# Designing a minibinder against CcsA

The target is the bacterial cytochrome c biogenesis protein CcsA, possibly a single domain of it.

Target sequence: MFSKLNLAVAGLLFAGTTAAQTPPPAYEDKYCSGCHAVDQKMVGPALKDVATKYRNQPDAKTYLAQKIRNGGVGVWGNIPMPAADLTDSELKSLVDWITSLK

Starting binder, 82 residues: DEDDEDELSDEDLRLLKLFTRKLARRAFRGKDPNKNVLRIFKVFYKFVRRAARKADGDKKKEMKAFAKKLKKLIKKAKKALQ

Here is the predicted structure of the unmutated complex.
């Protein structure tokens, strides 16, 4: 005689670990979403394309942080990307999120 | 030509005008614009002015009119930040 054990569902705790993580608040609050979609070009490039271009660079996060803070032009087209006025925490969250996109 | 960085295609001009209208609506409707909104308008104003110098005819007129609109948005954003 053996009792029945329901070993149910413990293995589902890794529920998606947010594969395409939720955008940080600065994405909307600092108007990034006006020029950048995740998966299509608007005024600026799709953020997935940005992630793909820089994913394999050792300094990708530092480079992107510099571009977001200081702005840039020429890499993606002629319309300049304006510098963003961000706290270091906001900047880090944006860069971490962008580089996580697949 | 010698410097494509100042050229603004018809499609990019359309996108930039659309974005500017959406940004202005979001920034001034119930929300105070922040320094980023002001910086965005200034950067686009400066770029559109440069691009207009290289444009001709009706496109030059269109770009100049859009630059005037951006200048007004810059003034409005500065006032809202005070």
């Amino acid at each position: 005689m053996f009792s029945k054990l329901n070993l149910a569902v413990a293995g589902l705790l890794f529920a998606g670990t947010t594969a395409a993580q939720t955008p940080p608040p600065a994405y909307e609050d600092k108007y990034c979403s006006g020029c950048h979609a995740v998966d299509q070009k608007m005024v600026g490039p799709a953020l997935k394309d940005v992630a793909t271009k820089y994913r394999n660079q050792p300094d990708a996060k530092t480079y992107l942080a510099q571009k977001i803070r200081n702005g840039g032009v020429g890499v993606w087209g002629n319309i300049p990307m304006p510098a963003a006025d961000l706290t270091d925490s906001e900047l880090k969250s944006l860069v971490d999120w962008i580089t996580s996109l697949k | 030509d010698e410097d494509d960085e100042d050229e603004l295609s018809d499609e990019d001009l359309r996108l930039l005008k659309l974005f500017t209208r959406k940004l202005a609506r979001r920034a001034f409707r119930g929300k105070d614009p922040n320094k980023n909104v002001l910086r965005i308008f200034k950067v686009f104003y400066k770029f559109v002015r440069r691009a207009a110098r290289k444009a001709d005819g009706d496109k030059k007129k269109e770009m100049k009119a859009f630059a005037k609109k951006l200048k007004k948005l810059i003034k409005k954003a500065k006032k809202a930040l005070q």

The site spans helical target residues within E28–C35 and loop residues including Y31, K41–V43, V73, G74 and much of N78–D85. All structures and binding effects here are computed, not measured. Each round makes substitutions in the binder that is the running best.

## Round 1

Q: If we make L15F and L23Q, do we lose predicted affinity?

A: Yes, it falls. Both substitutions replace helix 2 leucines, but neither design docks convincingly, so contacts cannot explain the drop. The starting binder stays.

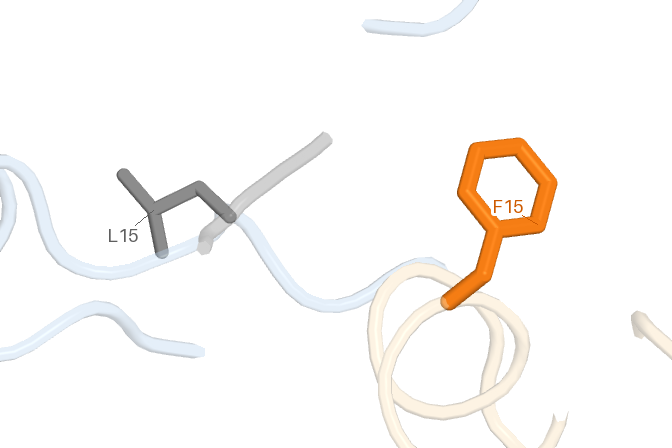
L15F, with the old binder overlaid on the new pose and no target residue near enough to draw; close-ups show old side chains gray, new ones orange and target residues blue. These views use one predicted model apiece and draw its polar contacts as dashes; the text counts only contacts that most of the models share.

## Round 2

Q: Is the D4N, A27E, R39N variant predicted to hold onto the target as well as before?

A: Yes, about as well. Charges change in three helices, yet the placement remains uncertain. Nothing is carried forward.

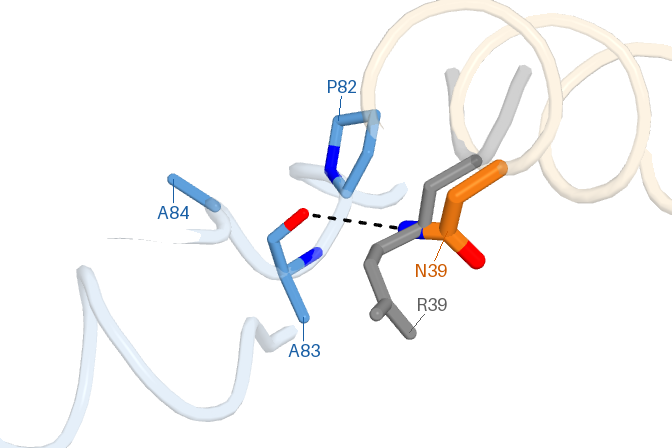
R39N beside target P82, A83 and A84.

## Round 3

Q: Is the L15S, R39M variant a stronger or weaker predicted binder than the running best?

A: Neither. A pose emerges, with S15 grazing target V43 and M39 resting against target A83, but it brings no advantage and the starting binder remains.

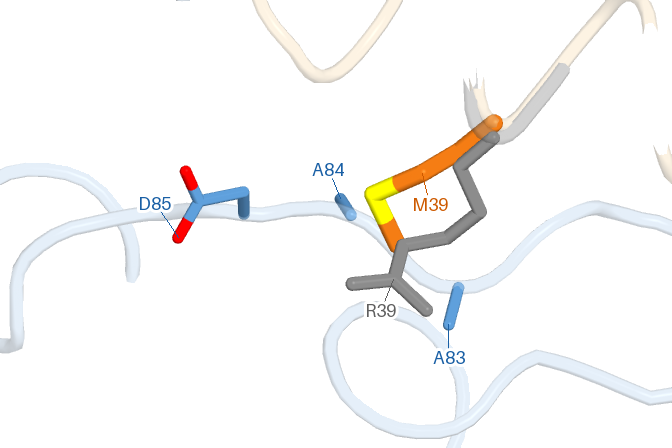
R39M beside target A83, A84 and D85.

## Round 4

Q: With E7R and F19N, would you expect a stronger or weaker binder?

A: Stronger. The binder now has a defined pose. N19, in helix 2, lies against target V43 and hydrogen-bonds to the target G34 backbone, which a phenylalanine side chain cannot do. Loop residue R7 brushes target N78. The amide may help position the helix, though its effect is not isolated. Both substitutions are kept.

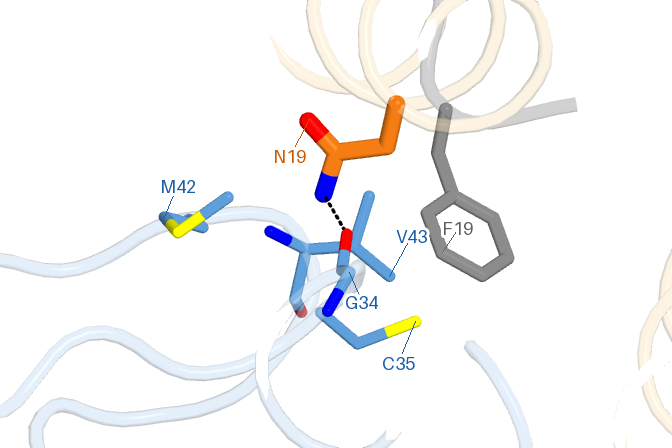
F19N among target G34, C35, M42 and V43.

## Round 5

Q: Do D6N and R26V make the binder stick better in the model?

A: No, predicted binding stays roughly level. In helix 2, valine keeps R26's contact with target Y31 but loses its salt bridge to target E28 and hydrogen bond to target S33. N19 gains a hydrogen bond to the target V43 backbone, perhaps compensating. Position 6 makes no lasting contact. Neither substitution is kept.

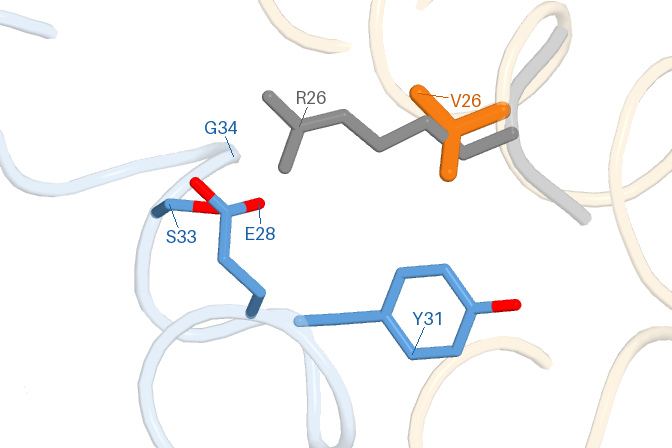
R26V near target E28, Y31 and S33.

## Round 6

Q: Predicted verdict on E5L, K35R and V43T?

A: Strongly beneficial. In helix 3, T43 sits against target P80 and P82 as valine did, while R35 loosens contact with target D85. L5 trades a backbone hydrogen bond to target N78 for glancing contacts nearby. Binder F44 reaches target V43, and R39 stops packing against target P82 and A83. These shifts do not clearly explain so large a gain. All three substitutions carry forward.

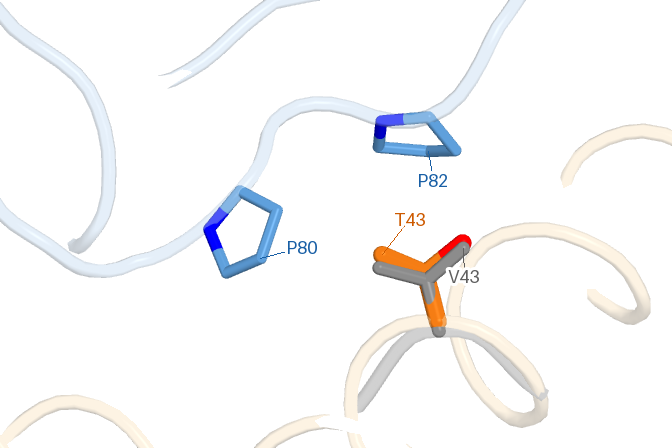
Binder V43T beside target P80 and P82.

## Round 7

Q: If we make D4N and A27V, is affinity expected to drop?

A: No, it holds about steady. V27 fits more closely against target Y31, but position 4 loses its backbone hydrogen bond to target N78, and L23 leaves target G34. Gains and losses may cancel. The running best stands.

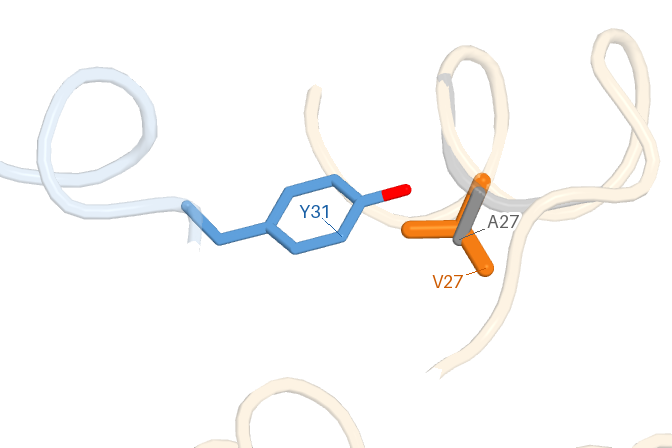
A27V beside target Y31.

## Round 8

Q: Does the modelled N19L, F44L, F47Q variant hold on as well as before?

A: No, far less well, and the pose becomes unreliable. Leucine cannot supply N19's hydrogen bond to target G34. Helix 3 also loses the rings of F44, which covered target V43 and I79, and F47, which covered target N78, I79 and P80. Either the polar anchor or the hydrophobic cover could be decisive. The set is dropped.

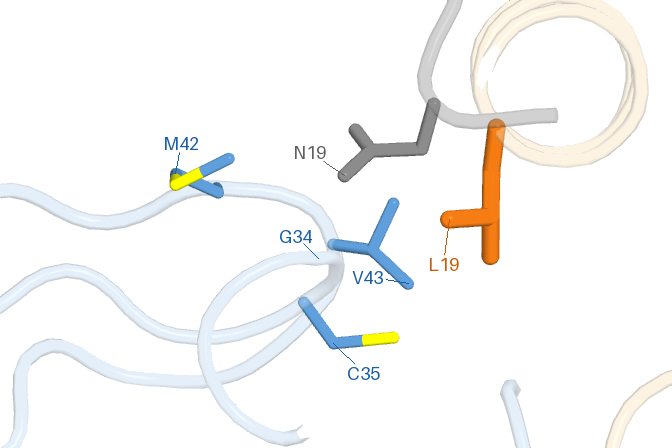
N19L among target G34, C35, M42 and V43.

## Round 9

Q: Is the L5Q, R39L variant predicted to be stronger or weaker than the running best?

A: Neither, about on par. Q5 skims the target much as leucine did. L39 exchanges arginine's hydrogen bond to the target A83 backbone for contact with target A84. Both positions seem tolerant, and neither change is kept.

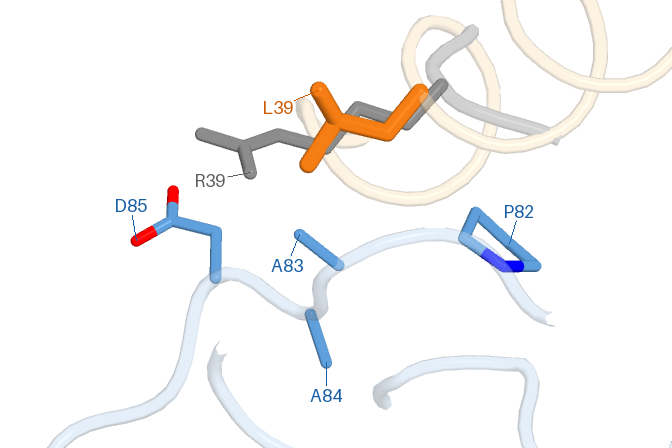
R39L near target P82, A83, A84 and D85.

## Round 10

Q: If R7N, P33D and N34V were made, would you expect stronger or weaker binding?

A: Much weaker. Loop residue N34 hydrogen-bonded to the target D29 backbone and lay against target Y31; valine does neither. Binder N36 also slips from target D85, despite gaining target K30, and D32 gains a hydrogen bond to target Y31. Positions 7 and 33 keep their contacts. Losing N34's amide is a plausible cause, as is losing proline's rigidity. All are discarded.

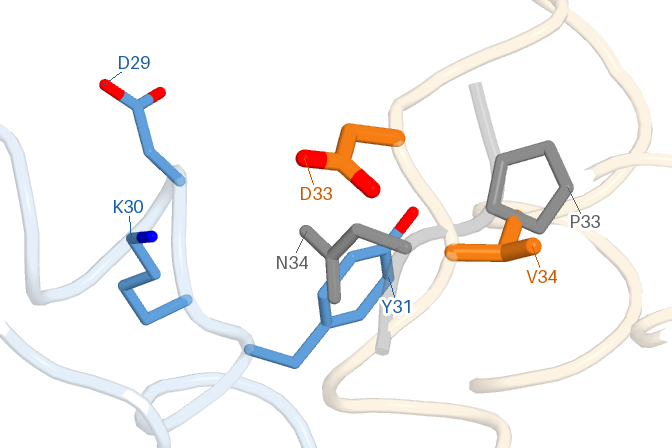
N34V and P33D near target D29, K30 and Y31.

## Round 11

Q: Do L23M and R39N help the binder stick, according to the prediction?

A: Yes, binding improves. M23, in helix 2, keeps leucine's contacts with target Y31 and G34 and adds target C35, suggesting that a longer, flexible chain suits this surface. N39 gives up the hydrogen bond to target A83 and only grazes it. Binder N36 gains target K30, while R26 loses its bond to target S33. The pair is adopted and shares the credit.

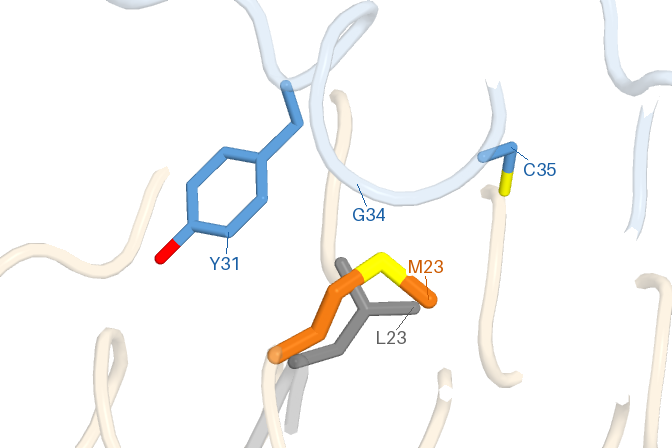
L23M beside target Y31, G34 and C35.

## Round 12

Q: Computed verdict on I40K, Y45H and M63I?

A: Detrimental. In helix 3, K40 adds target Y31 and C35 to isoleucine's contact with target P82, and F44 also reaches target C35. Putting a charge among these largely nonpolar groups may cost more than it gains. Positions 45 and 63 stay off the interface but could affect the fold. None is retained.

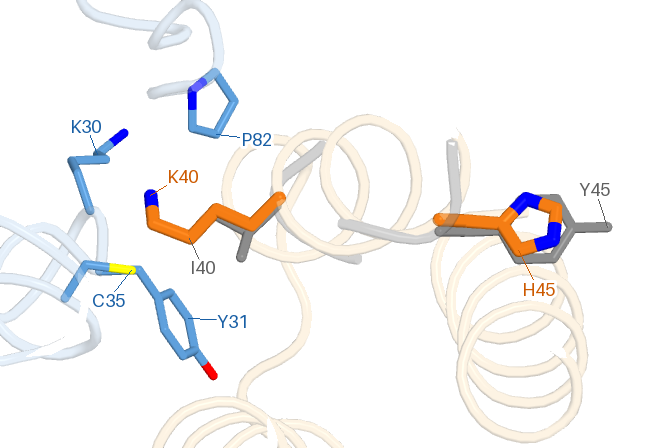
I40K and Y45H, with target K30, Y31, C35 and P82.

## Round 13

Q: If we make D4E, D32K and K76R, does computed affinity suffer?

A: Yes, it falls. Binder positions 32 and 27 both lose backbone hydrogen bonds to target Y31, although R26 regains target S33. Reversing the charge at 32 may shift the loop. E4 keeps the backbone bond to target N78, and position 76 stays off the interface. The running best is unchanged.

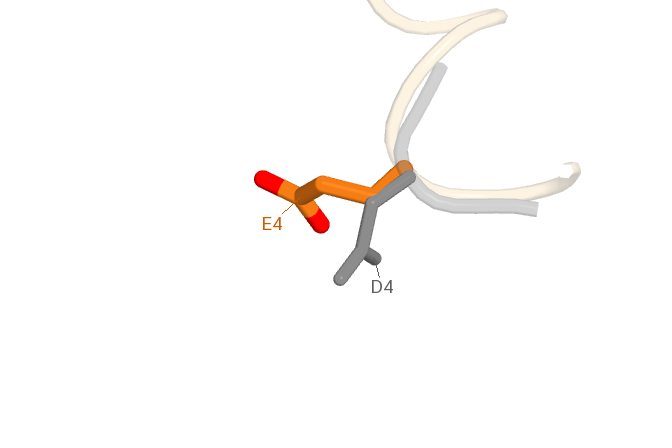
D4E, with no target residue near enough to draw.

## Round 14

Q: Is the G30E, E62D variant expected to hold on as well as before?

A: Yes, about equally. Neither position, in helices 2 and 4 respectively, engages the target steadily before or after, which fits the result. The pair is left behind.

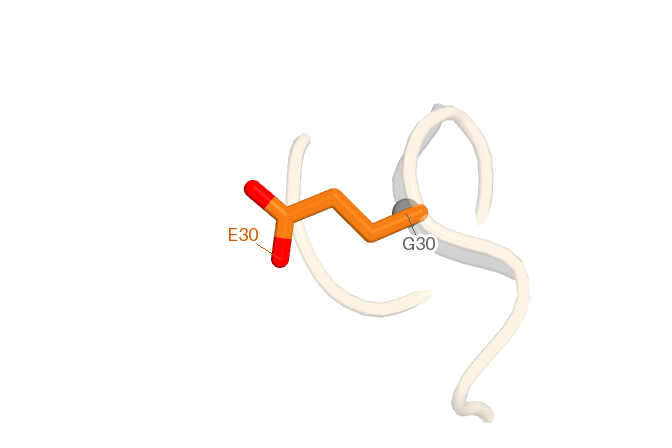
G30E, with no target residue within drawing range.

## Round 15

Q: Is the I40F, F44Y variant a stronger or weaker modelled binder than the running best?

A: Much weaker. F40 adds target C35. Y44 leaves target V43 for P80 and P82, hydrogen-bonding to the P80 backbone. Despite further gains elsewhere, M23 loses target C35 and N36 loses target K30. The bulkier pair may crowd the interface and displace its neighbours. Both are dropped.

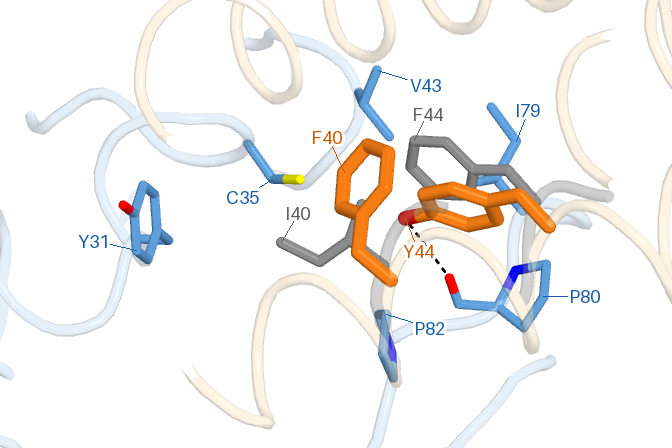
F44Y and I40F among target Y31, C35, V43, I79, P80 and P82.

## Round 16

Q: With L8Y and N36R, would you predict stronger or weaker binding?

A: Far weaker. Loop residue Y8 abandons leucine's contact with target I79 and merely brushes target N78. In helix 3, R36 hydrogen-bonds to the backbone of target K30, P82 and A83, but loses asparagine's hold on target D85. Binder A27 loses its bond to target Y31, and F47 leaves target N78. The larger side chains may disturb the fit, and neither is kept.

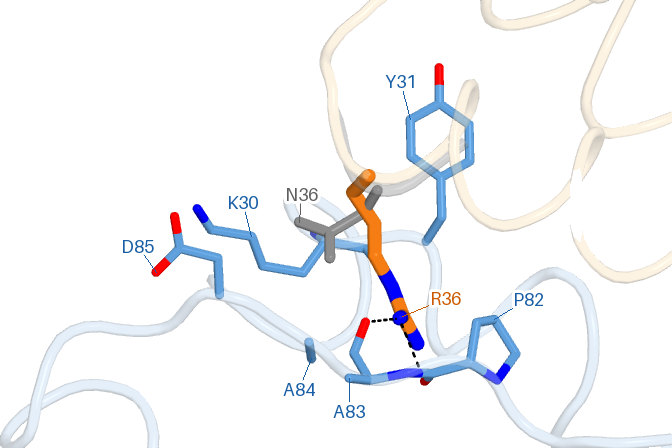
N36R among target K30, Y31, P82, A83, A84 and D85.

## Round 17

Q: Do L5I and L8F make the binder stick better in the computation?

A: No, predicted binding is much worse. I5 still skims target N78, and F8 still meets target I79, so contacts explain little. Together with round 16, this hints that a ring fits poorly at position 8, though neither round isolates it. The running best stays.

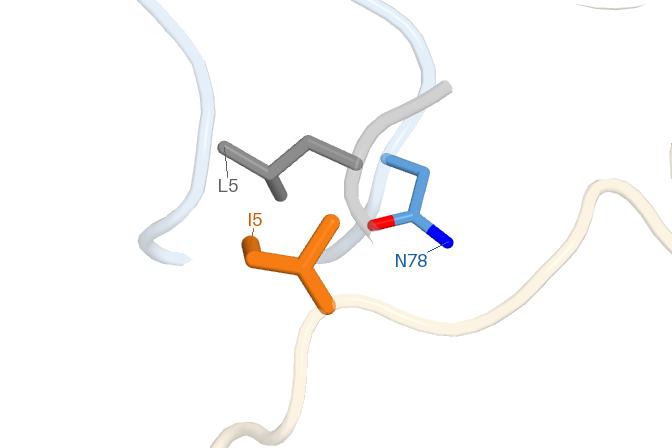
L5I near target N78, with the old binder overlaid on the new pose.

## Round 18

Q: Predicted verdict on D1S, L8I and D10P?

A: Beneficial. I8 preserves the contact with target I79, while positions 1 and 10 make no lasting contact. The contacts leave the gain unexplained; isoleucine's shape, proline near the start of helix 2, or reduced negative charge might contribute. All three are kept.

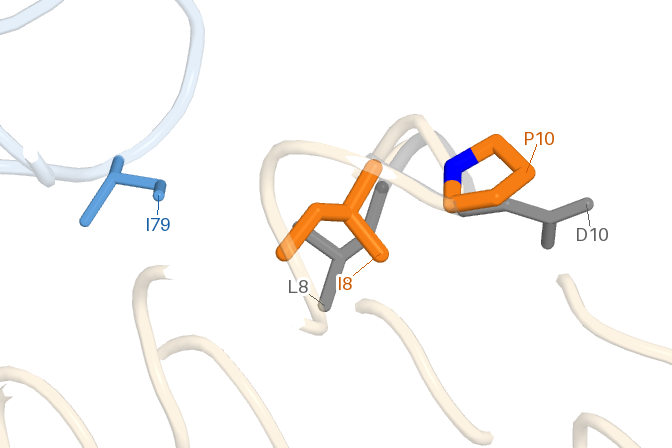
L8I and D10P, with target I79.

## What the predictions favor

The best design combines rounds 4, 6, 11 and 18. It has a confidently modelled interface and is predicted to bind far better than the start.

Final sequence: SEDDLDRISPEDLRLLKLNTRKMARRAFRGKDPNRNVLNIFKTFYKFVRRAARKADGDKKKEMKAFAKKLKKLIKKAKKALQ

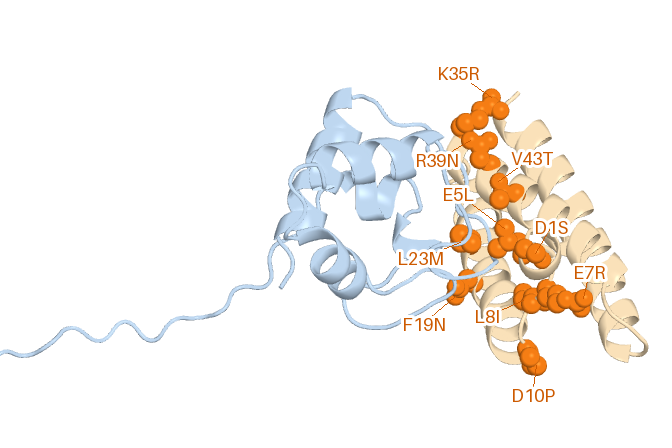
The final complex, with the target pale blue, the binder pale orange and side chains that differ from the start as orange spheres.

The predictions favor hydrophobic cover over target M42, V43, I79, P80 and P82, supplied by binder I8, L15, L16, I40, F44 and F47, with T43 alongside. Flexible M23 spans target Y31, G34 and C35, and binder R26 and V37 also lie against Y31.

Short amides suit the target's exposed backbone: binder N19 bonds to target V43 in the final model, N34 to target D29 and N36 to target D85. Binder D12 pairs with target K41. The binder's own backbone holds target N78 through positions 4 and 7, and target Y31 through 27 and 32.

Positions 5 and 39 appear tolerant. Although substitutions were always tested in groups, the predictions argue against rings at 8, charge or extra bulk at 40, replacing the phenylalanines or asparagines above, and lysine at 32. Added contacts alone are not enough, since several variants gain them and are still predicted to bind less well.